Researcher: The target is an archaeal VapC9 PIN-like domain-containing protein, and the starting design is an 84-residue minibinder. How does it sit?

Target: MTQQIIIDACGWVAIIDAGINFEIELEHLLGNFELIVLPEITKELEKLNLKRARKNSLLLDLLAKKSNAIDYISHDLRHTDDIIYDLALNQNLAVLTVDKNLKMRLFKSGIDVIEVVQNNHLKLIEGL

Starting design: SEVREAFRFFRYLRSSKSFRDFLKDYAKDQGITYNQAYFFVRAFLESEDEPEEEIDPALVEFARETLEFARRRHPSIYEAFLNQ

This is the structural model for those sequences.
């Protein structure tokens, strides 16, 4: 009924820089959706460029209000991409990312990928 | 190498008027959608700067299968590519 989605840190930056209304775009692509947040992504967002500090602060407030934080335990997985992949595979999440290697891994495993196109909108690529 | 030929073929094909029809026919043949096939094309072309041995095996297989499909089902497109 509700599609769960996770957005990696670089995906959030791309959305903000493009001025995309992600709630409208994701509703168009997925219908009802639920945003999932990992602590690793929050930490990465906190470390981003100082010129984006105000935008990141508003984003962190938005994530706290509109997303479900989960504490996903992934044994021996330390890289955020690996944690995102493992979570998406095990819980059937869609993933928004700009990382080409992560997109290919997700796509090959039948996981739906959402990407930022032309710096102005989102596109859904159904997993194989 | 066949992988380098595939890079040249897809660059040629993407700029040609035949690209969309070719890729639709290939997608139908493989039982996938046009958008899925196009994602493969983009992912393969984005790998051009990588050493051949480090390119994802799925992309290498996609590239080989597409060249074979072109030779078999679209020989005029493949010949035009060879003659550029």
């Amino acid at each position: 009924m509700t599609q769960q989605i996770i957005i990696d840190a670089c995906g959030w930056v791309a959305i903000i820089d493009a001025g995309i209304n992600f709630e409208i775009e994701l509703e168009h692509l997925l219908g009802n959706f639920e945003l999932i947040v990992l602590p690793e992504i929050t930490k990465e967002l906190e470390k981003l460029n100082l010129k984006r500090a105000r935008k990141n602060s508003l984003l962190l407030d938005l994530l706290a209000k509109k997303s479900n934080a989960i504490d996903y335990i992934s044994h021996d997985l330390r890289h955020t991409d690996d944690i995102i992949y493992d979570l998406a595979l095990n819980q059937n999440l869609a993933v928004l990312t700009v990382d080409k290697n992560l997109k290919m891994r997700l796509f090959k495993s039948g996981i739906d990928v959402i990407e930022v196109v032309q710096n102005n909108h989102l596109k859904l690529i159904e997993g194989l | 190498s066949e992988v380098r030929e595939a890079f040249r073929f897809f660059r040629y094909l993407r700029s040609s008027k035949s690209f969309r029809d070719f890729l639709k026919d290939y997608a139908k043949d493989q039982g996938i959608t046009y958008n899925q096939a196009y994602f493969f094309v983009r992912a393969f072309l984005e790998s051009e700067d990588e050493p051949e041995e480090e390119i994802d095996p799925a992309l290498v297989e996609f590239a080989r299968e597409t060249l074979e499909f072109a030779r078999r089902r679209h020989p005029s497109i493949y010949e035009a590519f060879l003659n550029q």

Modeller: It is largely helical, with no reliable placement on the target. All structures and effects here come from comparing computer predictions, not from measurement.

Researcher: Round 1 changes the binder's phenylalanine 39 to methionine and glutamate 50 to tryptophan. What happens?

Modeller: Phe39 in helix 3 and Glu50 in a loop have no dependable contacts yet. The variant is predicted to bind worse. Its placement is also uncertain, so contacts cannot explain why.

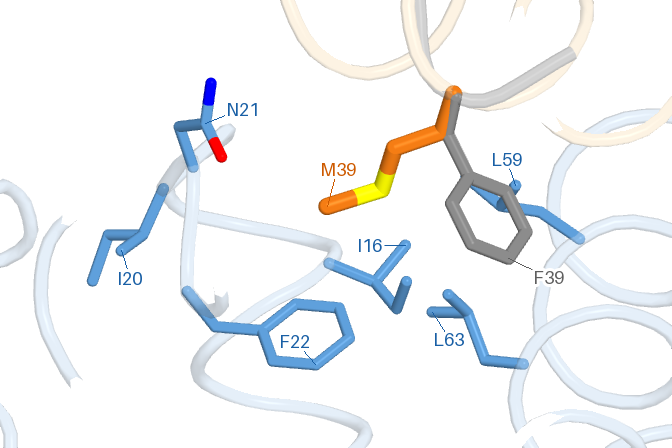
Phenylalanine 39 to methionine near target Ile20 and Phe22, with the old binder laid onto the new pose (old side chain gray, new orange, target residues blue). Each close-up shows one of several predicted models, with close polar atoms joined by dashes; some don't hold up in repeat predictions, and the text doesn't count them.

Researcher: What about isoleucine 32 to leucine in round 2?

Modeller: This loop residue has no known partner either. The modelled interaction is about the same, and the pose stays unresolved. The starting design remains the parent sequence, the one each new mutation builds on.

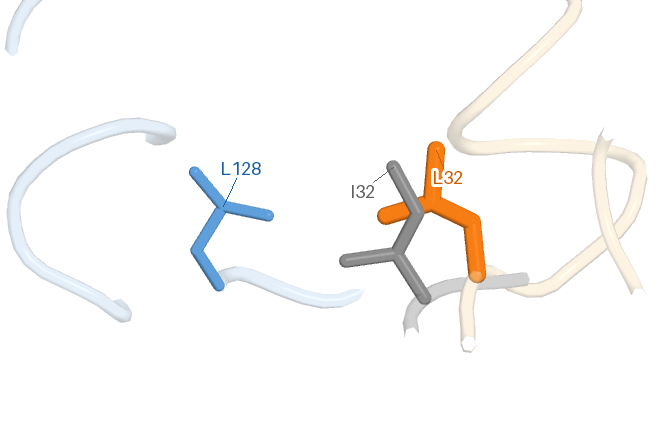
Isoleucine 32 to leucine, with target Leu128.

Researcher: Round 3 pairs glutamate 46 to leucine with serine 47 to glutamate.

Modeller: Both are in helix 3, without established contacts. The modelled interaction gets weaker, and there is no trustworthy pose to suggest a cause.

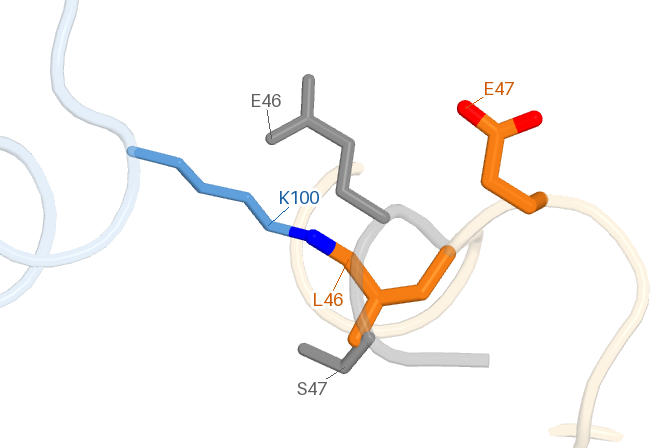
Glutamate 46 to leucine and serine 47 to glutamate, with target Lys100.

Researcher: And round 4, phenylalanine 40 to valine with aspartate 56 to alanine?

Modeller: Phe40 is in helix 3 and Asp56 in a loop, neither with a defined partner. This pair is predicted to bind worse, again without a settled placement.

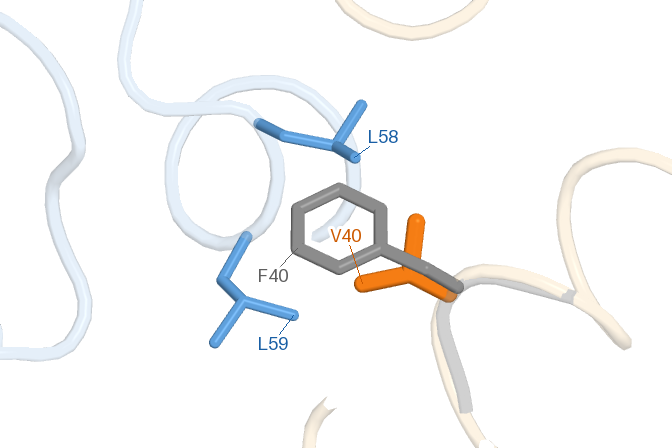
Phenylalanine 40 to valine near target Leu58 and Leu59, with the old binder laid onto the new pose.

Researcher: Round 5 takes lysine 24 to glutamate and glutamate 65 to serine.

Modeller: These lie in helices 2 and 4, with no identifiable contacts. The modelled interaction gets stronger, and both mutations enter the parent sequence. A credible pose emerges, with helices 3 and 4 against the target's C-terminal region. Neither new residue touches the target consistently, so any benefit is presumably indirect.

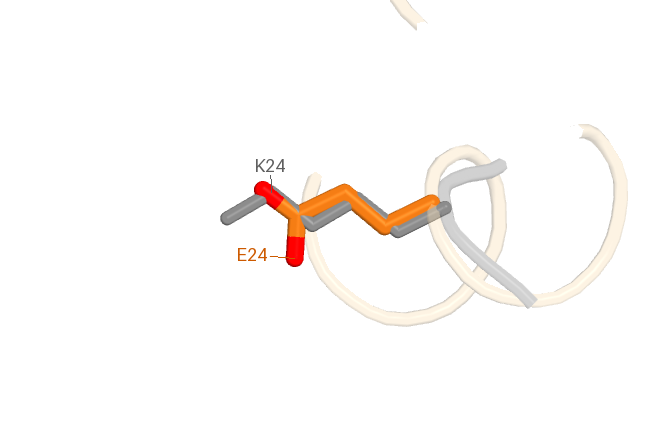
Lysine 24 to glutamate, with no target residue near enough to draw.

Researcher: Round 6 combines isoleucine 32 to phenylalanine, glutamine 36 to leucine and phenylalanine 39 to glutamine. What do those touch?

Modeller: Ile32 grazes target Leu128. Gln36 rests on target Phe107 and hydrogen-bonds to the backbone of Glu126 and Gly127. Phe39 lies against target Lys103, Met104, Phe107 and Ile125. The variant is predicted to bind far worse, and the pose becomes unreliable. Losing backbone bonds and aromatic packing together could explain that, though the mutations cannot be separated here.

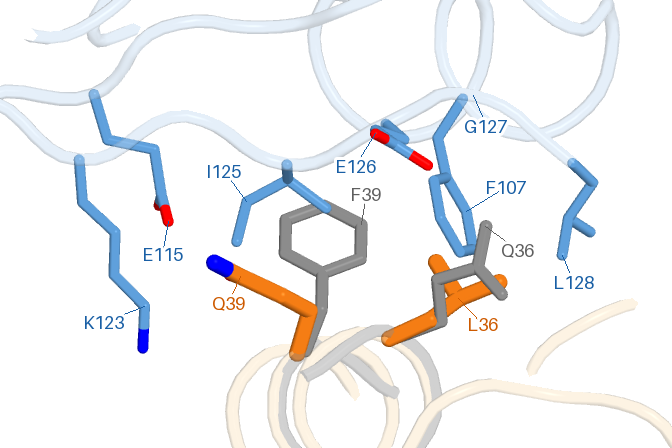
Phenylalanine 39 to glutamine and glutamine 36 to leucine near target Phe107, Ile125 and Glu126, with the variant laid onto the earlier pose.

Researcher: In round 7, alanine 43 to methionine and alanine 58 to leucine?

Modeller: Ala43 in helix 3 just reaches target Met104, while Ala58 in helix 4 meets target Lys108. The modelled interaction gets much stronger, and both are kept. Met43 now packs against Met104, and Leu58 against Lys108. Larger hydrophobic side chains probably fill space that alanine leaves empty, though each one's share is unknown.

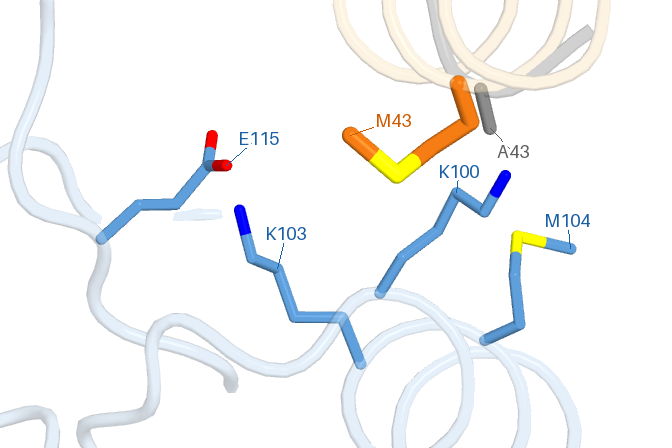
Alanine 43 to methionine, with target Lys100, Lys103, Met104 and Glu115.

Researcher: Round 8 has tyrosine 38 to serine, phenylalanine 40 to tryptophan and leucine 58 to isoleucine.

Modeller: Tyr38 brushes target Lys123, Phe40 sits on target Phe107, and Leu58 on Lys108. The combination is predicted to bind worse. Those contacts persist, Trp40 also reaches target Leu128, and the binder's Arg42 now lies near target Lys123 instead of Lys103. None of this clearly explains the decline.

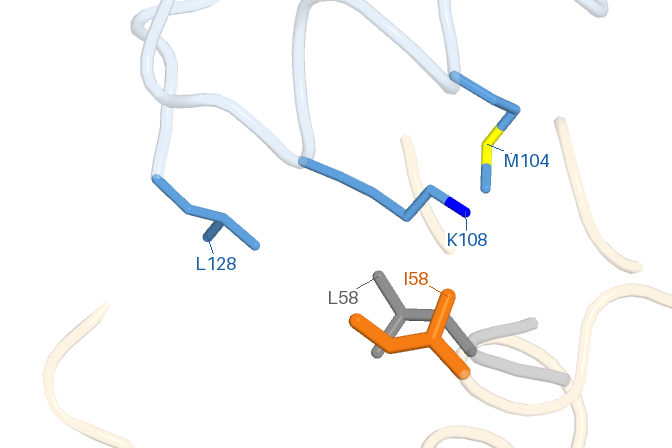
Leucine 58 to isoleucine, with target Met104, Lys108 and Leu128.

Researcher: What does arginine 42 to leucine do in round 9?

Modeller: Arg42 in helix 3 forms a salt bridge with target Glu115, but lies close to the positive Lys103. With leucine, the modelled interaction gets stronger, so it joins the parent sequence. Leu42 only skims Glu115. The binder's Asn35 gains a hydrogen bond to the backbone of target Leu124 and Tyr38 settles on Lys123, while Phe39 loses Met104 and Glu115. Relieving repulsion, along with this readjustment, seems to outweigh the salt bridge.

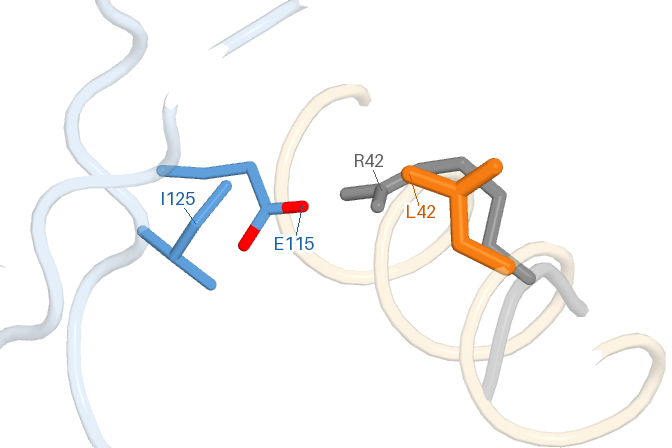
Arginine 42 to leucine, with target Glu115 and Ile125.

Researcher: Round 10 is valine 3 to isoleucine with phenylalanine 40 to isoleucine.

Modeller: Val3 in helix 1 has no lasting target contact, and Phe40 rests on target Phe107. Predicted binding is essentially unchanged, and neither is adopted. Ile40 still meets Phe107, although Tyr38 stops packing on target Lys123. Position 40 apparently does not require a ring.

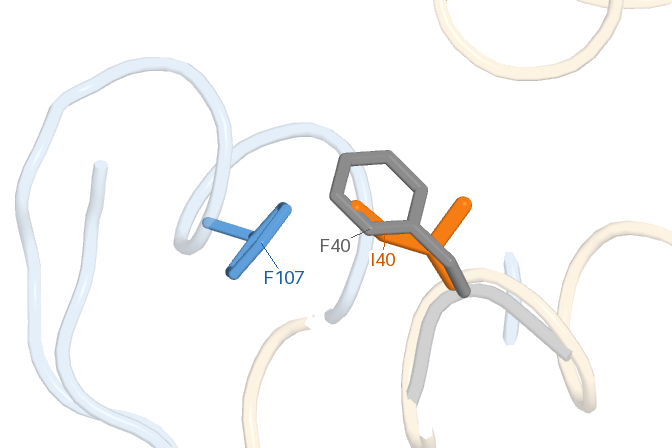
Phenylalanine 40 to isoleucine, with target Phe107.

Researcher: How about leucine 59 to tyrosine in round 11?

Modeller: Leu59 in helix 4 packs against target Met104. The modelled interaction gets much weaker. Tyr59 keeps that contact, adds target Phe107 and hydrogen-bonds to the Met104 backbone, but the binder's Ser47 loses its hydrogen bond to target Lys100. The ring is probably too bulky here and disturbs the surrounding fit, despite its extra contacts.

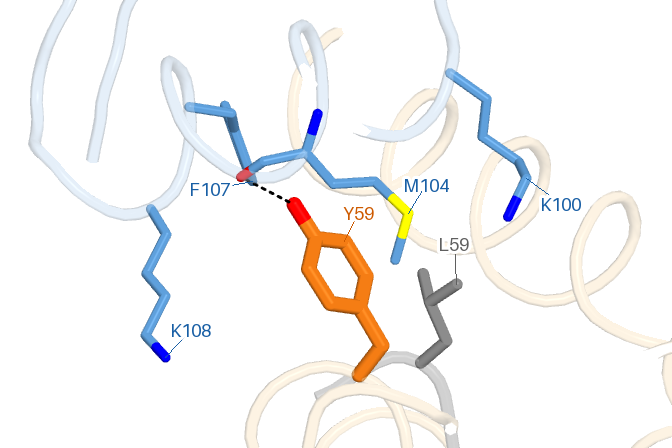
Leucine 59 to tyrosine, with target Lys100, Met104, Phe107 and Lys108.

Researcher: Round 12 is glutamine 36 to leucine alone.

Modeller: Gln36 currently touches target Phe107 and hydrogen-bonds to the Glu126 backbone. The variant is predicted to bind far worse. Leu36 retains the packing but cannot make that bond. Asn35 also loses target Leu124 and Tyr38 loses Lys123, although Phe39 regains Glu115. The glutamine amide likely anchors this end of helix 3.

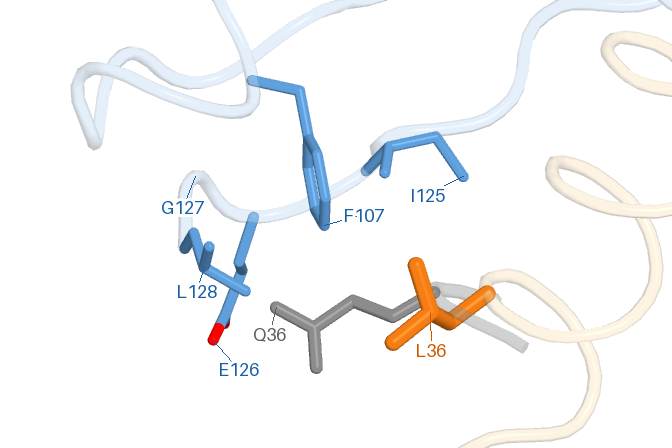
Glutamine 36 to leucine, with target Phe107, Glu126 and Gly127.

Researcher: Round 13 joins phenylalanine 7 to tyrosine with leucine 59 to tyrosine.

Modeller: Phe7 in helix 1 makes no regular target contact, while Leu59 sits on target Met104. The modelled interaction weakens sharply, and no dependable pose remains. Tyr59 is the likely cause, given its effect alone.

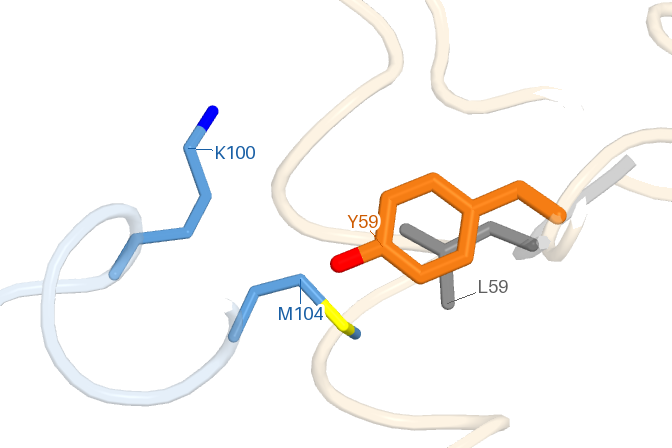
Leucine 59 to tyrosine, with target Lys100 and Met104.

Researcher: And round 14, with glutamate 50 to aspartate, threonine 66 to isoleucine and tyrosine 78 to phenylalanine?

Modeller: Glu50 forms a salt bridge with target Lys100. Thr66 in helix 4 and Tyr78 in helix 5 have no stable target partners. This set is predicted to bind worse. None of the new residues holds a contact, and Ser47 also loses Lys100, though Leu58 gains target Met104. Aspartate may be too short to reach the lysine, but the other mutations could contribute.

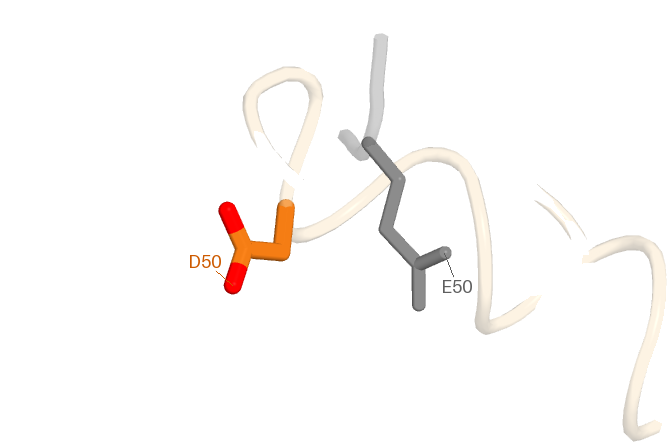
Glutamate 50 to aspartate, with the old binder laid onto the new pose and no target residue near enough to draw.

Researcher: Round 15 couples leucine 59 to tyrosine with threonine 66 to phenylalanine.

Modeller: Leu59 contacts target Met104, and Thr66 has no consistent partner. The modelled interaction gets far weaker, leaving the placement uncertain. Phe66 evidently does not compensate for tyrosine at 59.

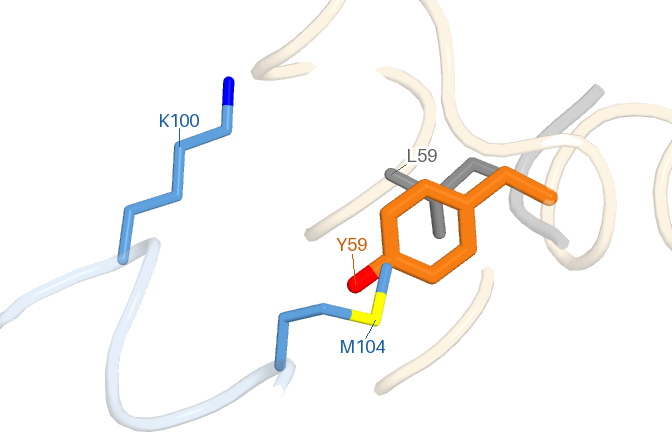
Leucine 59 to tyrosine, with target Lys100 and Met104.

Researcher: In round 16, phenylalanine 40 to isoleucine with leucine 59 to tyrosine?

Modeller: Their target partners are Phe107 and Met104, respectively. The pair is predicted to bind much worse, with no convincing pose. Since Ile40 appears tolerated in round 10, suspicion again falls on Tyr59.

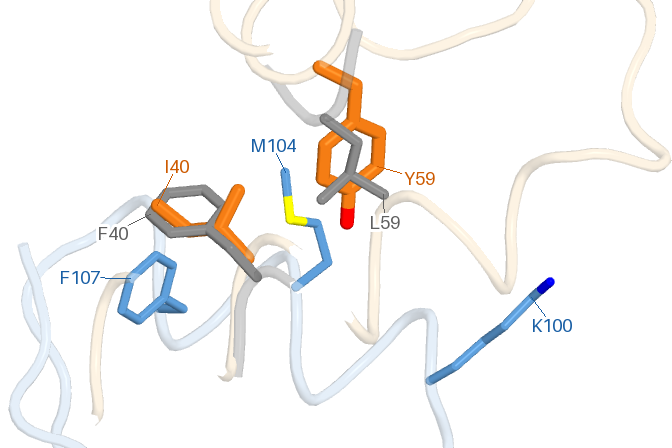
Leucine 59 to tyrosine and phenylalanine 40 to isoleucine, with target Lys100, Met104 and Phe107.

Researcher: Round 17 changes phenylalanine 39 to leucine and leucine 58 to glutamate.

Modeller: Phe39 spans target Lys103, Phe107 and Ile125, while Leu58 leans on Lys108. The modelled interaction gets much weaker, and the binder has no clear placement. Leucine may cover too little of that patch, or glutamate may sacrifice useful hydrophobic packing despite complementing the lysine's charge.

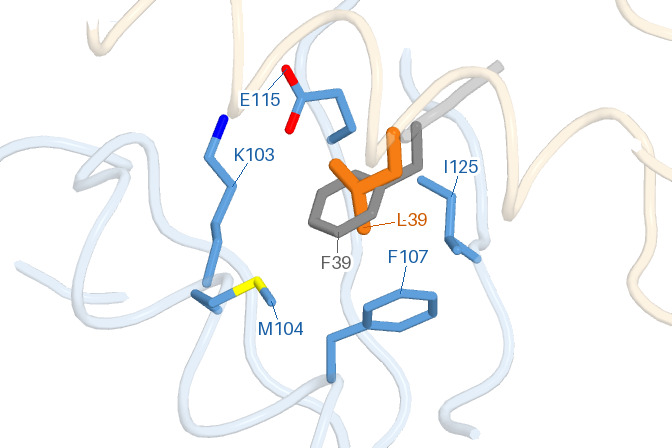
Phenylalanine 39 to leucine, with target Lys103, Met104, Phe107, Glu115 and Ile125.

Researcher: Round 18 brings tyrosine 38 to aspartate, phenylalanine 40 to leucine and aspartate 56 to glutamate.

Modeller: Tyr38 rests on target Lys123 and Phe40 on Phe107. Asp56 touches target Met104 and forms a salt bridge with Lys108. The variant is predicted to bind better, and all three are kept. Asp38 makes a salt bridge with Lys123, Leu40 stays on Phe107, and Glu56 leaves Met104 to pack against Lys108, keeping that bridge. Phe39 recovers Met104 and Glu115, and Leu58 adds Phe107. Better charge pairing and closer packing plausibly both help, but no mutation is isolated.

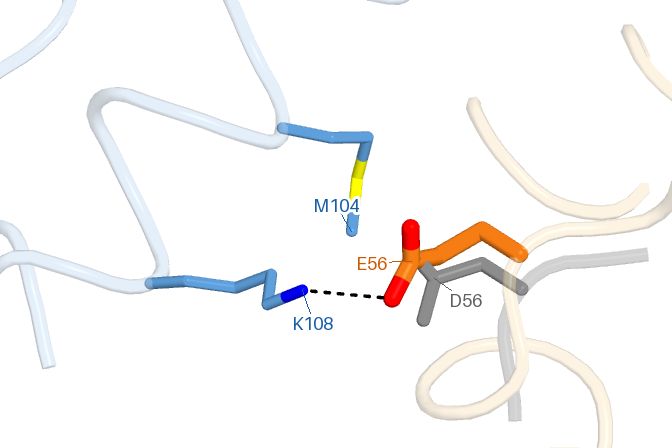
Aspartate 56 to glutamate, with target Met104 and Lys108.

Researcher: Which design comes out best overall?

Modeller: That one, carrying the mutations of rounds 5, 7, 9 and 18. It is predicted to bind far better than the start, with a well-defined modelled interface.

Final design: SEVREAFRFFRYLRSSKSFRDFLEDYAKDQGITYNQADFLVLMFLESEDEPEEEIEPLLVEFARSTLEFARRRHPSIYEAFLNQ

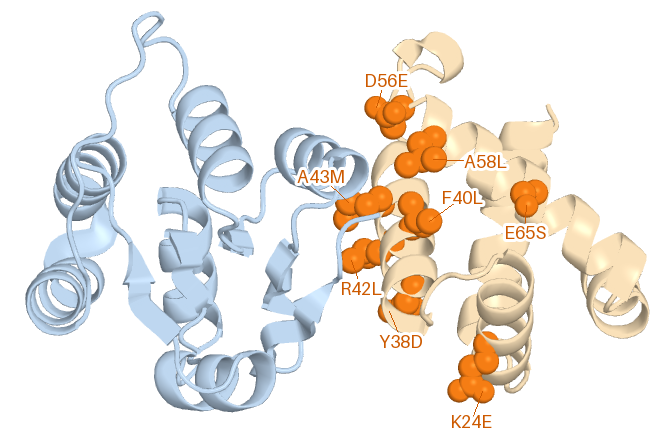
The final complex, target pale blue and binder pale orange, with side chains that differ from the start as orange spheres.

Researcher: So what does this target want from a binder?

Modeller: The predictions favor a hydrophobic centre over target Met104 and Phe107, made from the binder's Phe39, Leu40, Met43, Leu58 and Leu59. Around it, they favor acidic residues facing the target's lysines: Asp38 at Lys123, Glu56 at Lys108, and Glu50 at Lys100, supported by Glu46 and Ser47. The amides of Asn35 and Gln36 bond to the target backbone at Leu124, Glu126 and Gly127.

The clearest things to avoid are tyrosine at 59, leucine at 36, and arginine at 42 beside target Lys103, each tested alone. Replacing Phe39, shortening Glu50 or putting a charge at 58 also looks unfavorable, though that evidence comes only from combined mutations.